# Redesigning a nanobody against a Deinococcus head-tail adaptor protein

The target is a head-tail adaptor protein from Deinococcus, or possibly one domain of it, and the binder is a nanobody of 117 residues. Every structure and outcome here is a computed prediction, and none rests on a binding measurement.

Target sequence: MSAHATLRRPEPEVVTLLVRTTTAGRLGEGTATYAPGETVRARVSPITAEQANRAGLSSTVTRLRIRFVPTRPVAVGDRYQLRGRTWEAISVEGRTSYAAALVEARP

Starting nanobody: QVQLQESGGGLVQAGGSLRLSCAASGSISSFYQMGWYRQAPGKQRELVAVIRSSFTYYADSVKGRFTISRDNAKNTVYLQMDSLRPEDTAVYYCNADDGRPTPKVYWGQGTQVTVSS

Modelled complex:
Amino acid sequence: MSAHATLRRPEPEVVTLLVRTTTAGRLGEGTATYAPGETVRARVSPITAEQANRAGLSSTVTRLRIRFVPTRPVAVGDRYQLRGRTWEAISVEGRTSYAAALVEARP
Amino acid sequence: QVQLQESGGGLVQAGGSLRLSCAASGSISSFYQMGWYRQAPGKQRELVAVIRSSFTYYADSVKGRFTISRDNAKNTVYLQMDSLRPEDTAVYYCNADDGRPTPKVYWGQGTQVTVSS
């Protein structure tokens, strides 16, 4: 039997972990900027309608779950470049050998 | 309000070393990320290094020569600068970033580093 018998295992995608920096500013608020950092291979899957409904999440926002071996601590607010778009983590799960992030598309 | 104070700048010959310190008036562990930036005359302020927990990241121009570190007990972030070059001459600024989408960023006043050939 082919590898297709292992359903729901999409081909890993290359994801760029963005590095947060800030613009020069004085007195309080600044603007975060993001530069390309390391790349990882990640499994990417959509959020099911049932998962979104249980979490109280709107259908107007595109969301993905990404899973990868982390090269740095994961945090809410982390950003990723994937599929020609920027994504932001709204929740994360992190271990030494495993990270998962629920991400939303940025405009 | 968190206040940041840089120190350790000065005049040094090329190939020399300096250690910068950034002392915070509050706990640095409460911030998402701390960093060092620099601004040379006539240029934009640029990233030097950032630190978040055990994660560090360096601009390509300083990688292998500079080391960022932190001491949570002293609420201090350090920048060890080795193999200094004249192009490292700049005012060095420490900052603290709270990690919000619209960040609340605290900057120090800066410390001058001058590297003579």

The site on the target includes a strand from Val19 to Thr22, the loop residue Ala24, and a loop from Pro70 to Val76 that leads into a strand at Gly77 and Asp78. The nanobody meets it with its three binding loops, CDR1 to CDR3, and part of its framework.

Numbering is sequential along each chain and follows no antibody scheme. Below, target residues are labelled as such, and all others belong to the nanobody. Each step is applied to and compared with the reference, the best design up to that point.

Step 1. Gln33→Phe + Arg52→Tyr + Arg100→Gly. Gln33 in CDR1 and the backbone of Arg100 in CDR3 hydrogen-bond to target Arg20. Arg52 in CDR2 forms a salt bridge with target Asp78 and a hydrogen bond to the backbone of target Pro73, despite the like charge of target Arg72 nearby. The variant ranks far worse, and the model cannot place it reliably. Losing the polar side chains at 33 and 52 is a plausible cause.

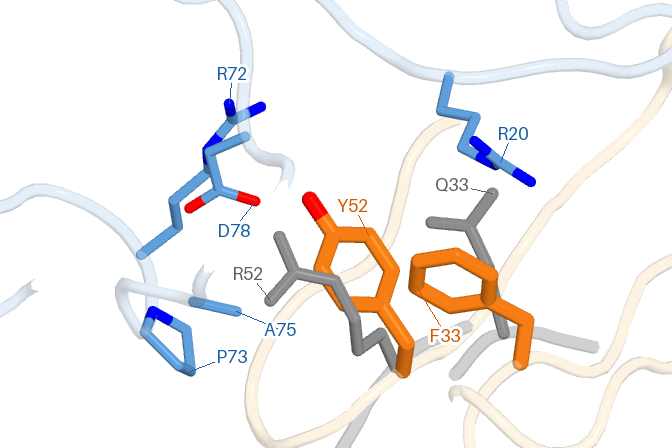
Arg52→Tyr and Gln33→Phe overlaid on the earlier pose near target Arg20, Pro73 and Asp78, with old side chains gray, new ones orange and target residues blue. Each close-up shows one of several predicted models, with close polar atoms joined by dashes; the text counts only contacts that most of the models share.

Step 2. Val50→Ile + Asp97→Ser. Val50 in CDR2 grazes target Val19 and Arg20, while Asp97 in CDR3 lies against target Thr22 and forms a salt bridge with target Arg20. The variant is a much poorer predicted binder, with no dependable placement. Serine cannot supply the negative charge, which may matter more than the extra carbon at 50.

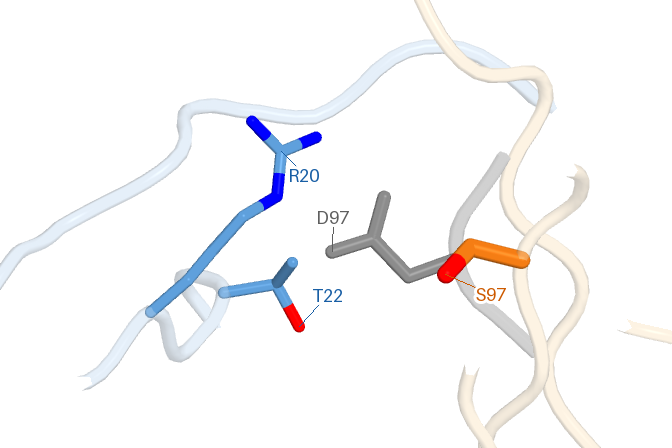
Asp97→Ser overlaid on the earlier pose beside target Arg20 and Thr22.

Step 3. Asp98→Ser + Gly99→Leu. Both CDR3 residues only brush target Arg20. The pair is predicted to strengthen binding and becomes the reference. Ser98 makes no lasting contact, but Leu99 rests against target Arg20 and Gly77. An arginine has a hydrocarbon stem that leucine can cover, which may explain the gain, though the changes are not tested apart. Elsewhere, Phe55 gains target Val19, Tyr37 shifts its packing from target Thr21 to Thr22, and Asn95 and Asp97 lose their contacts with target Thr22.

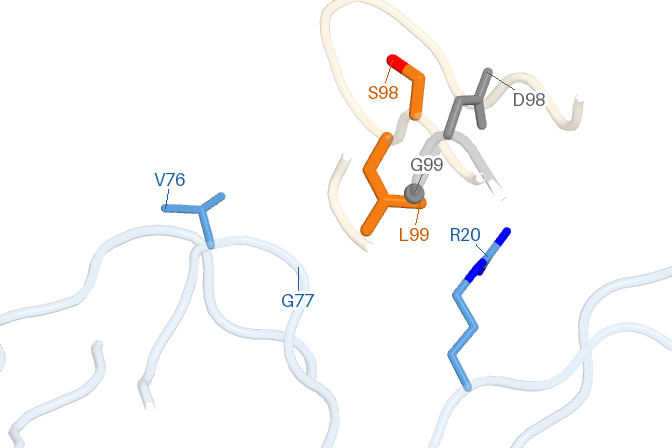
Gly99→Leu and Asp98→Ser near target Arg20, Val76 and Gly77.

Step 4. Gln33→Asn + Arg52→Gly + Phe55→Gly. Gln33 bonds to the backbone of target Arg20, Arg52 pairs with target Asp78, and Phe55 in CDR2 covers target Val19 and Arg72. The variant is far less likely to bind, by the model, and its position is uncertain. Two large side chains vanish and a third shortens, so the loss probably has several sources.

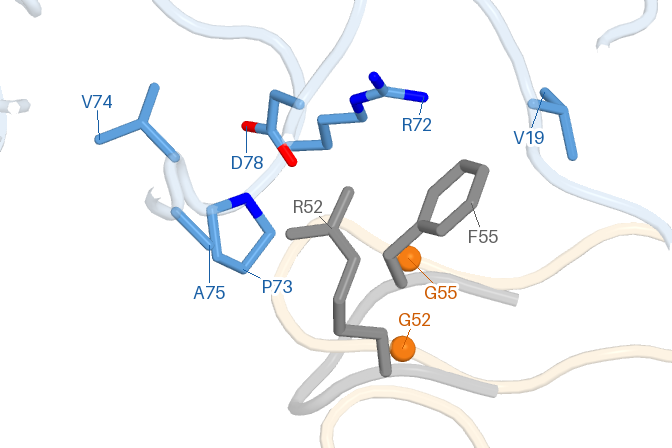
Arg52→Gly and Phe55→Gly overlaid on the earlier pose near target Val19, Arg72 and Asp78.

Step 5. Phe55→Thr + Leu99→Thr. Phe55 lies on target Val19 and Arg72, and Leu99 on target Arg20 and Gly77. The changes are predicted to weaken binding greatly, and no trustworthy complex emerges. Threonine is shorter and more polar than either residue and presumably covers these patches less well.

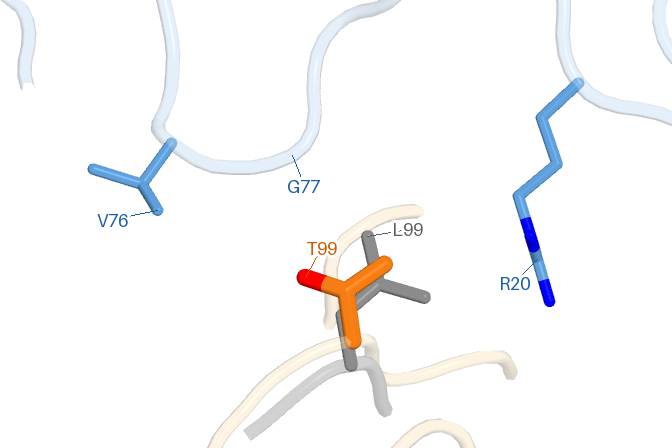
Leu99→Thr overlaid on the earlier pose near target Arg20 and Gly77.

Step 6. Arg52→Ser + Phe55→Lys. Arg52 holds target Asp78 and Pro73, and Phe55 meets target Val19 and Arg72. The variant ranks far worse and finds no clear orientation. Serine gives up the salt bridge, and lysine would put a positive charge beside target Arg72. Either could be costly.

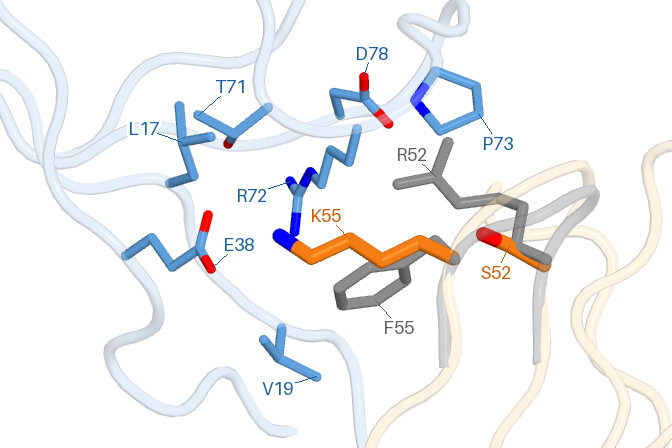
Phe55→Lys and Arg52→Ser overlaid on the earlier pose near target Val19, Arg72 and Asp78.

Step 7. Tyr32→Lys + Phe55→His. Tyr32 in CDR1 lies against target Arg20, Ala75 and Gly77 and hydrogen-bonds to target Asp78, while Phe55 spans target Val19 and Arg72. The variant is predicted to bind much worse, and its placement is unreliable. Lysine might pair with the aspartate but lacks a flat face, and histidine offers a smaller, more polar ring than phenylalanine.

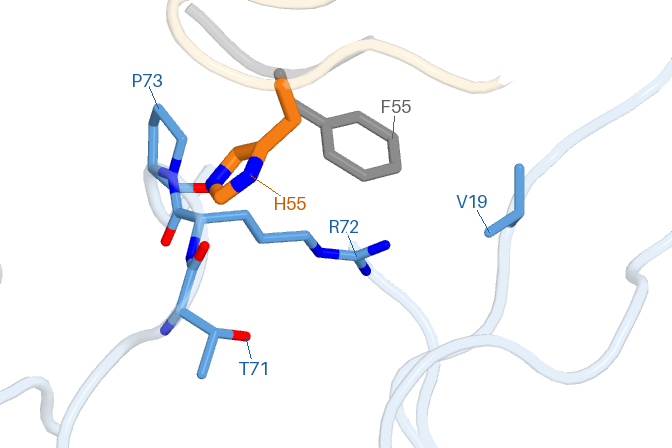
Phe55→His overlaid on the earlier pose near target Val19 and Arg72.

Step 8. Ser54→Thr + Asp97→Arg. Ser54 in CDR2 just reaches target Pro73, and Asp97 pairs with target Arg20. The result is a far poorer predicted binder, with no settled position. The charge reversal is the likelier cause, since it would turn an attraction into a repulsion.

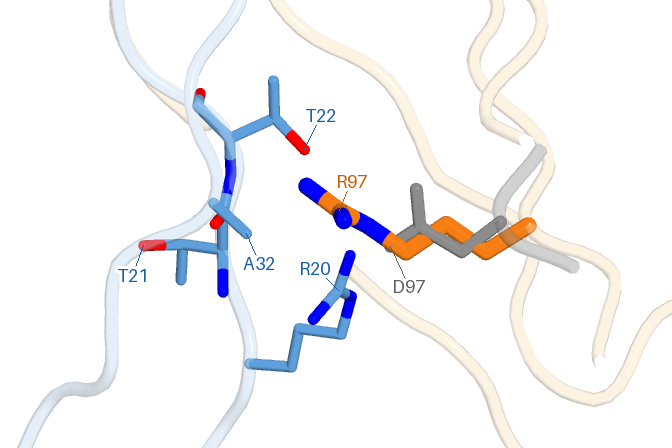
Asp97→Arg overlaid on the earlier pose near target Arg20 and Thr22.

Step 9. Phe55→Tyr + Leu99→Glu. Phe55 contacts target Val19 and Arg72, and Leu99 contacts target Arg20 and Gly77. The variant ranks far worse, and the model is unsure where it sits. Glutamate might seem a natural partner for arginine, but this spot, close to Asp97, may prefer a nonpolar cover. The added hydroxyl at 55 could also be responsible.

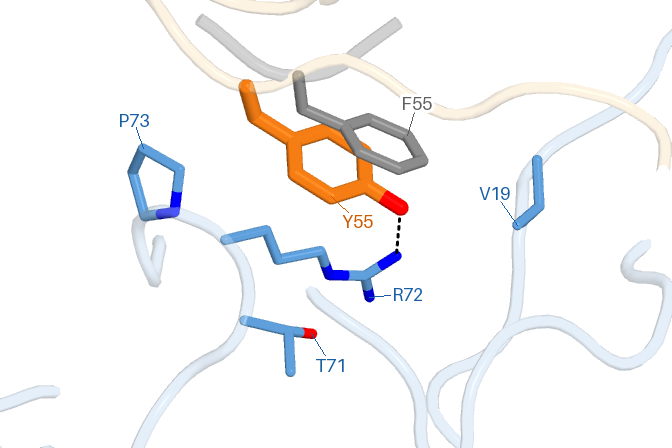
Phe55→Tyr near target Val19, Arg72 and Pro73.

Step 10. Gln33→Gly + Phe55→Gly. Gln33 hydrogen-bonds to the backbone of target Arg20, and Phe55 rests on target Val19 and Arg72. The pair is predicted to weaken binding sharply, leaving no credible complex. Unlike step 4, this variant keeps Arg52, so that residue evidently cannot make up for both losses.

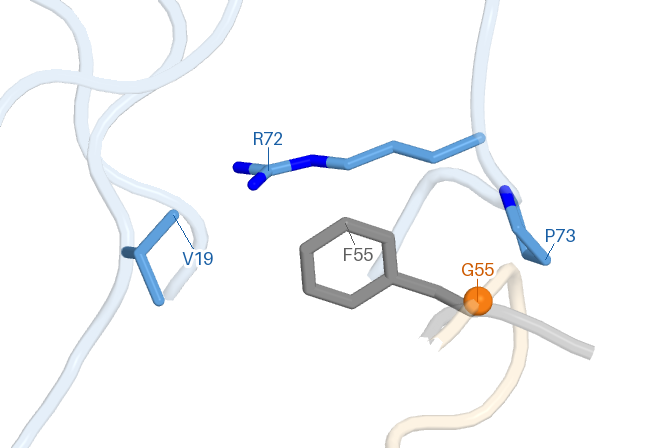
Phe55→Gly overlaid on the earlier pose near target Val19 and Arg72.

Step 11. Ser54→Tyr + Phe55→Trp. Ser54 has only slight contact with target Pro73, while Phe55 covers target Val19 and Arg72. The variant is more likely to bind, by the model, and becomes the reference. Tyr54 lies against target Arg72 and Pro73, and Trp55 keeps the contacts of phenylalanine while adding target Pro73. Broad aromatic faces suit both proline rings and arginine side chains, so the two probably cover this loop more fully.

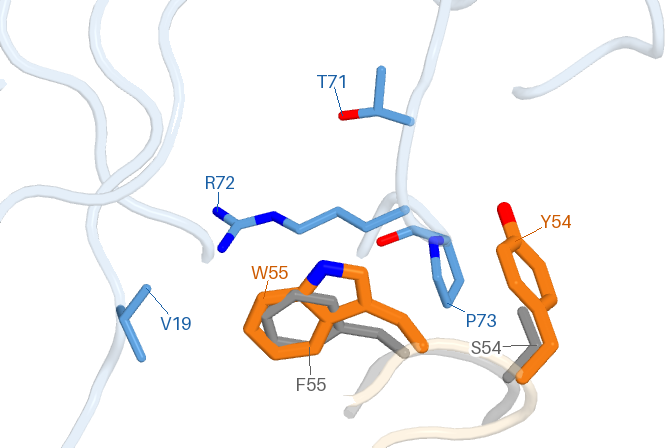
Phe55→Trp and Ser54→Tyr near target Val19, Arg72 and Pro73.

Step 12. Arg52→Asn + Ser53→Asn. Arg52 bonds to target Asp78 and Pro73, and Ser53 in CDR2 skims target Pro73. The variant is predicted to bind far worse. Asn52 only grazes target Ala75 and Asp78, Asn53 has no stable contact, and Tyr54 slides from target Arg72 and Pro73 to Val74 and Ala75. This suggests that the long, charged arginine helps hold CDR2 in register.

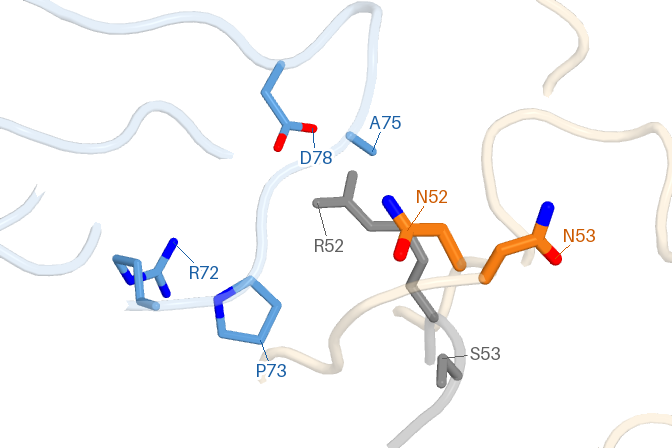
Arg52→Asn and Ser53→Asn near target Pro73, Ala75 and Asp78.

Step 13. Val50→Ser + Tyr54→Asp + Asp97→Asn. Val50 brushes target Val19, Tyr54 covers target Arg72 and Pro73, and Asp97 pairs with target Arg20. The variant ranks far worse and cannot be placed with assurance. Asparagine keeps the shape of Asp97 without its charge, but the ring at 54 is lost too, so the cause remains ambiguous.

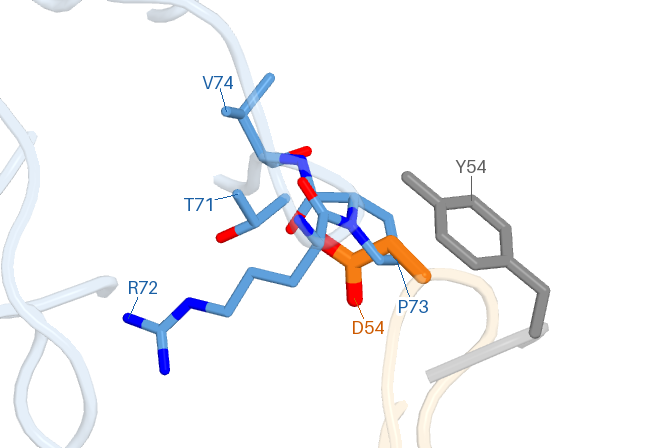
Tyr54→Asp overlaid on the earlier pose near target Arg72 and Pro73.

Step 14. Tyr54→Ser + Trp55→Tyr. Both rings lie on target Arg72 and Pro73, and Trp55 also reaches target Val19. The variant is a much poorer predicted binder. Ser54 is left skimming target Pro73, and Tyr55 retains only target Arg72. Phenylalanine and tryptophan both reach the valine, so a hydroxyl-tipped ring may suit that nonpolar spot less well.

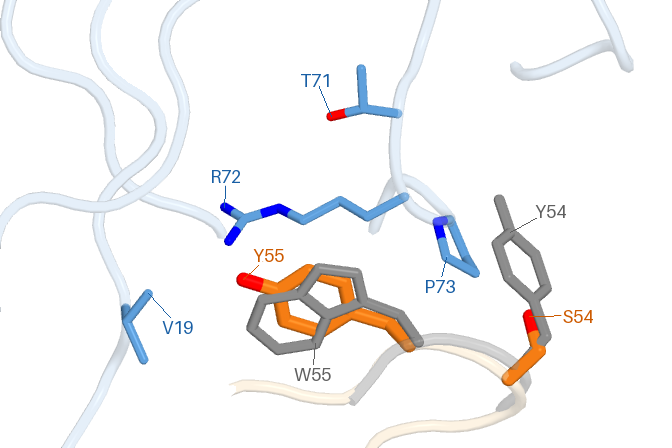
Trp55→Tyr and Tyr54→Ser near target Val19, Arg72 and Pro73.

Step 15. Tyr32→Lys + Arg52→Lys + Tyr57→Arg. Tyr32 and Arg52 both bond to target Asp78, and Tyr57 in CDR2 rests on target Val19. The variant is much less likely to bind, by the model, and has no well-defined position. Lysine keeps the charge at 52 but not the forked hydrogen-bonding tip of arginine, and the other changes bring positive charge toward a site that already bears arginines.

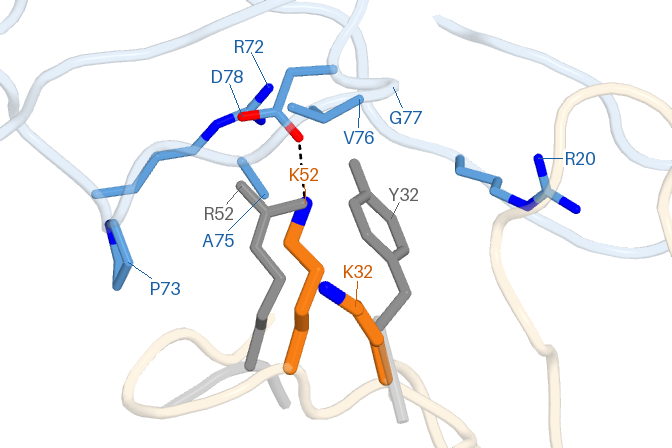
Arg52→Lys and Tyr32→Lys near target Arg20, Pro73 and Asp78.

Step 16. Tyr32→Met + Tyr54→Arg. Tyr32 meets target Arg20, Ala75 and Asp78, and Tyr54 meets target Arg72 and Pro73. The changes are predicted to weaken binding greatly. Neither new residue keeps a lasting contact, and a new hydrogen bond from Trp55 to target Glu38 does not compensate. Methionine cannot replace the tyrosine hydroxyl, and target Arg72 may repel Arg54.

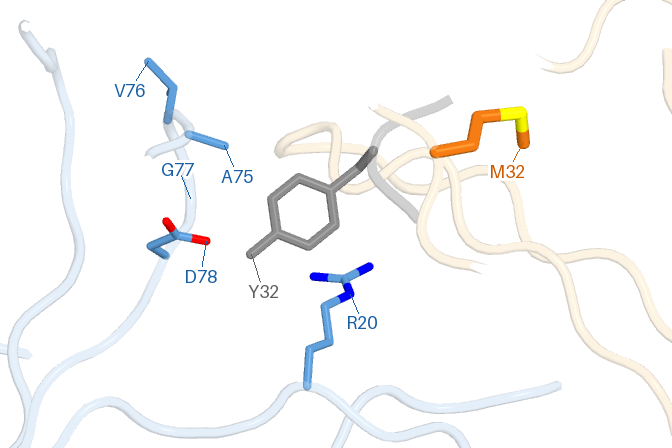
Tyr32→Met near target Arg20, Ala75 and Asp78.

Step 17. Tyr32→Gln + Ser53→Gly. Tyr32 lies on target Arg20 and Ala75 and bonds to target Asp78, while Ser53 grazes target Pro73. The variant ranks worse. Gln32 only brushes target Ala75, and Gly53 stays marginal. Tyr54 gains contact with target Thr71 and a hydrogen bond to the backbone of target Arg72, while Leu99 leaves target Gly77. The lost contacts of Tyr32 probably outweigh the gains in CDR2.

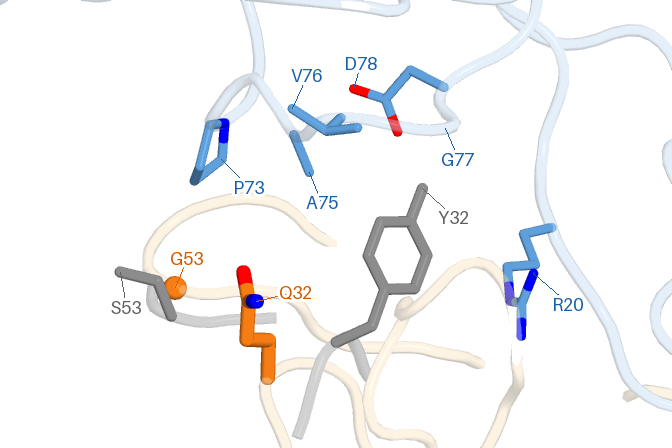
Tyr32→Gln and Ser53→Gly near target Arg20, Pro73, Ala75 and Asp78.

Step 18. Asp97→Glu + Arg100→Ile. Asp97 forms its salt bridge with target Arg20, and Arg100 now only skims target Val76. The variant is predicted to bind far worse, with no dependable orientation. Glutamate preserves the charge, so either its extra length spoils the fit or Arg100 matters more than its contacts suggest.

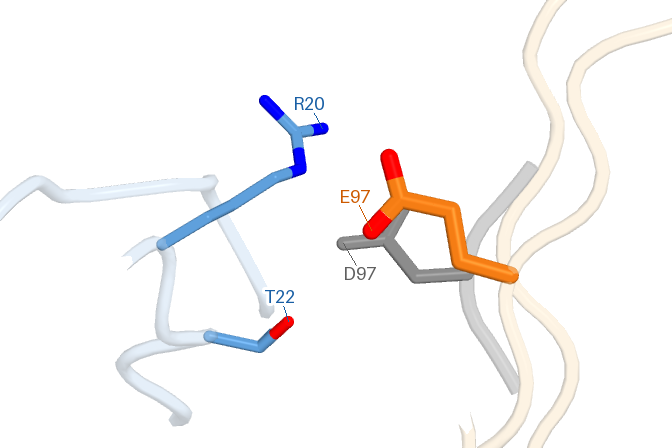
Asp97→Glu overlaid on the earlier pose beside target Arg20 and Thr22.

Step 19. Ser53→Gly + Tyr57→His + Pro101→Gly. Ser53 grazes target Pro73, Tyr57 rests on target Val19, and Pro101 in CDR3 has no stable contact. The variant is a better predicted binder and becomes the reference. His57 keeps target Val19, and the glycines add no contacts themselves. As in step 17, Tyr54 gains target Thr71 and the backbone bond to target Arg72, and Leu99 leaves target Gly77, which suggests that Gly53 lets CDR2 settle differently. Arg100 also forms a salt bridge with target Glu88, perhaps because Gly101 loosens CDR3. No single change can be given the credit.

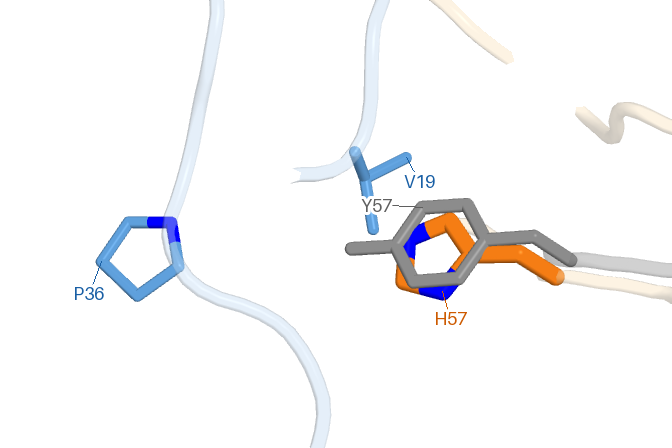
Tyr57→His near target Val19 and Pro36.

The design from step 19 is the best overall. It carries the changes of steps 3, 11 and 19, ranks far better than the starting nanobody, and has a confidently modelled interface.

Final nanobody: QVQLQESGGGLVQAGGSLRLSCAASGSISSFYQMGWYRQAPGKQRELVAVIRGYWTHYADSVKGRFTISRDNAKNTVYLQMDSLRPEDTAVYYCNADSLRGTPKVYWGQGTQVTVSS

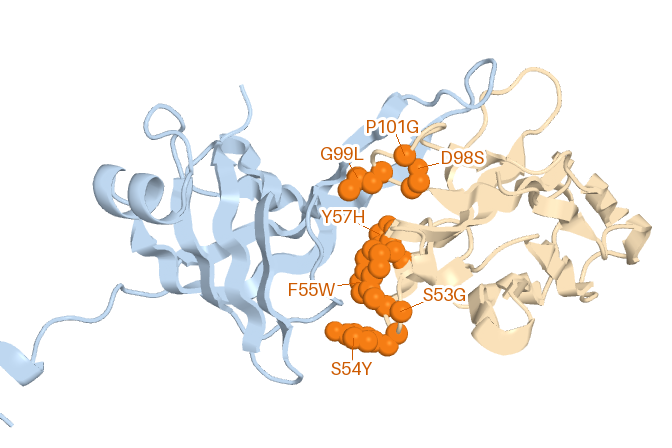
The final complex, with the target pale blue, the nanobody pale orange and side chains that differ from the start as orange spheres.

The predictions favor a polar core surrounded by rings and nonpolar side chains, although every step combines changes and so each preference is an inference. Target Arg20 is best met by a short acid at 97, glutamine at 33 for its backbone, and leucine at 99 alongside. Target Asp78 is served by Arg52 and by Tyr32, whose ring also covers target Arg20 and Ala75. Target Thr71 to Pro73 and Val19 favor large aromatics, Tyr54 and Trp55, with a smaller ring tolerated at 57. Glycines at 53 and 101 accompany added bonds from their neighbors, including that of Arg100 to target Glu88. Framework residues Tyr37, Arg45, Leu47 and Trp107, with Val105 in CDR3, cover target Thr21, Thr22 and Ala24 and are never varied here.

The predictions argue against small or charged residues at 54 and 55, new positive charge near target Arg20 or Arg72, and replacing Tyr32, Gln33, Arg52 or Asp97, even with a close chemical relative.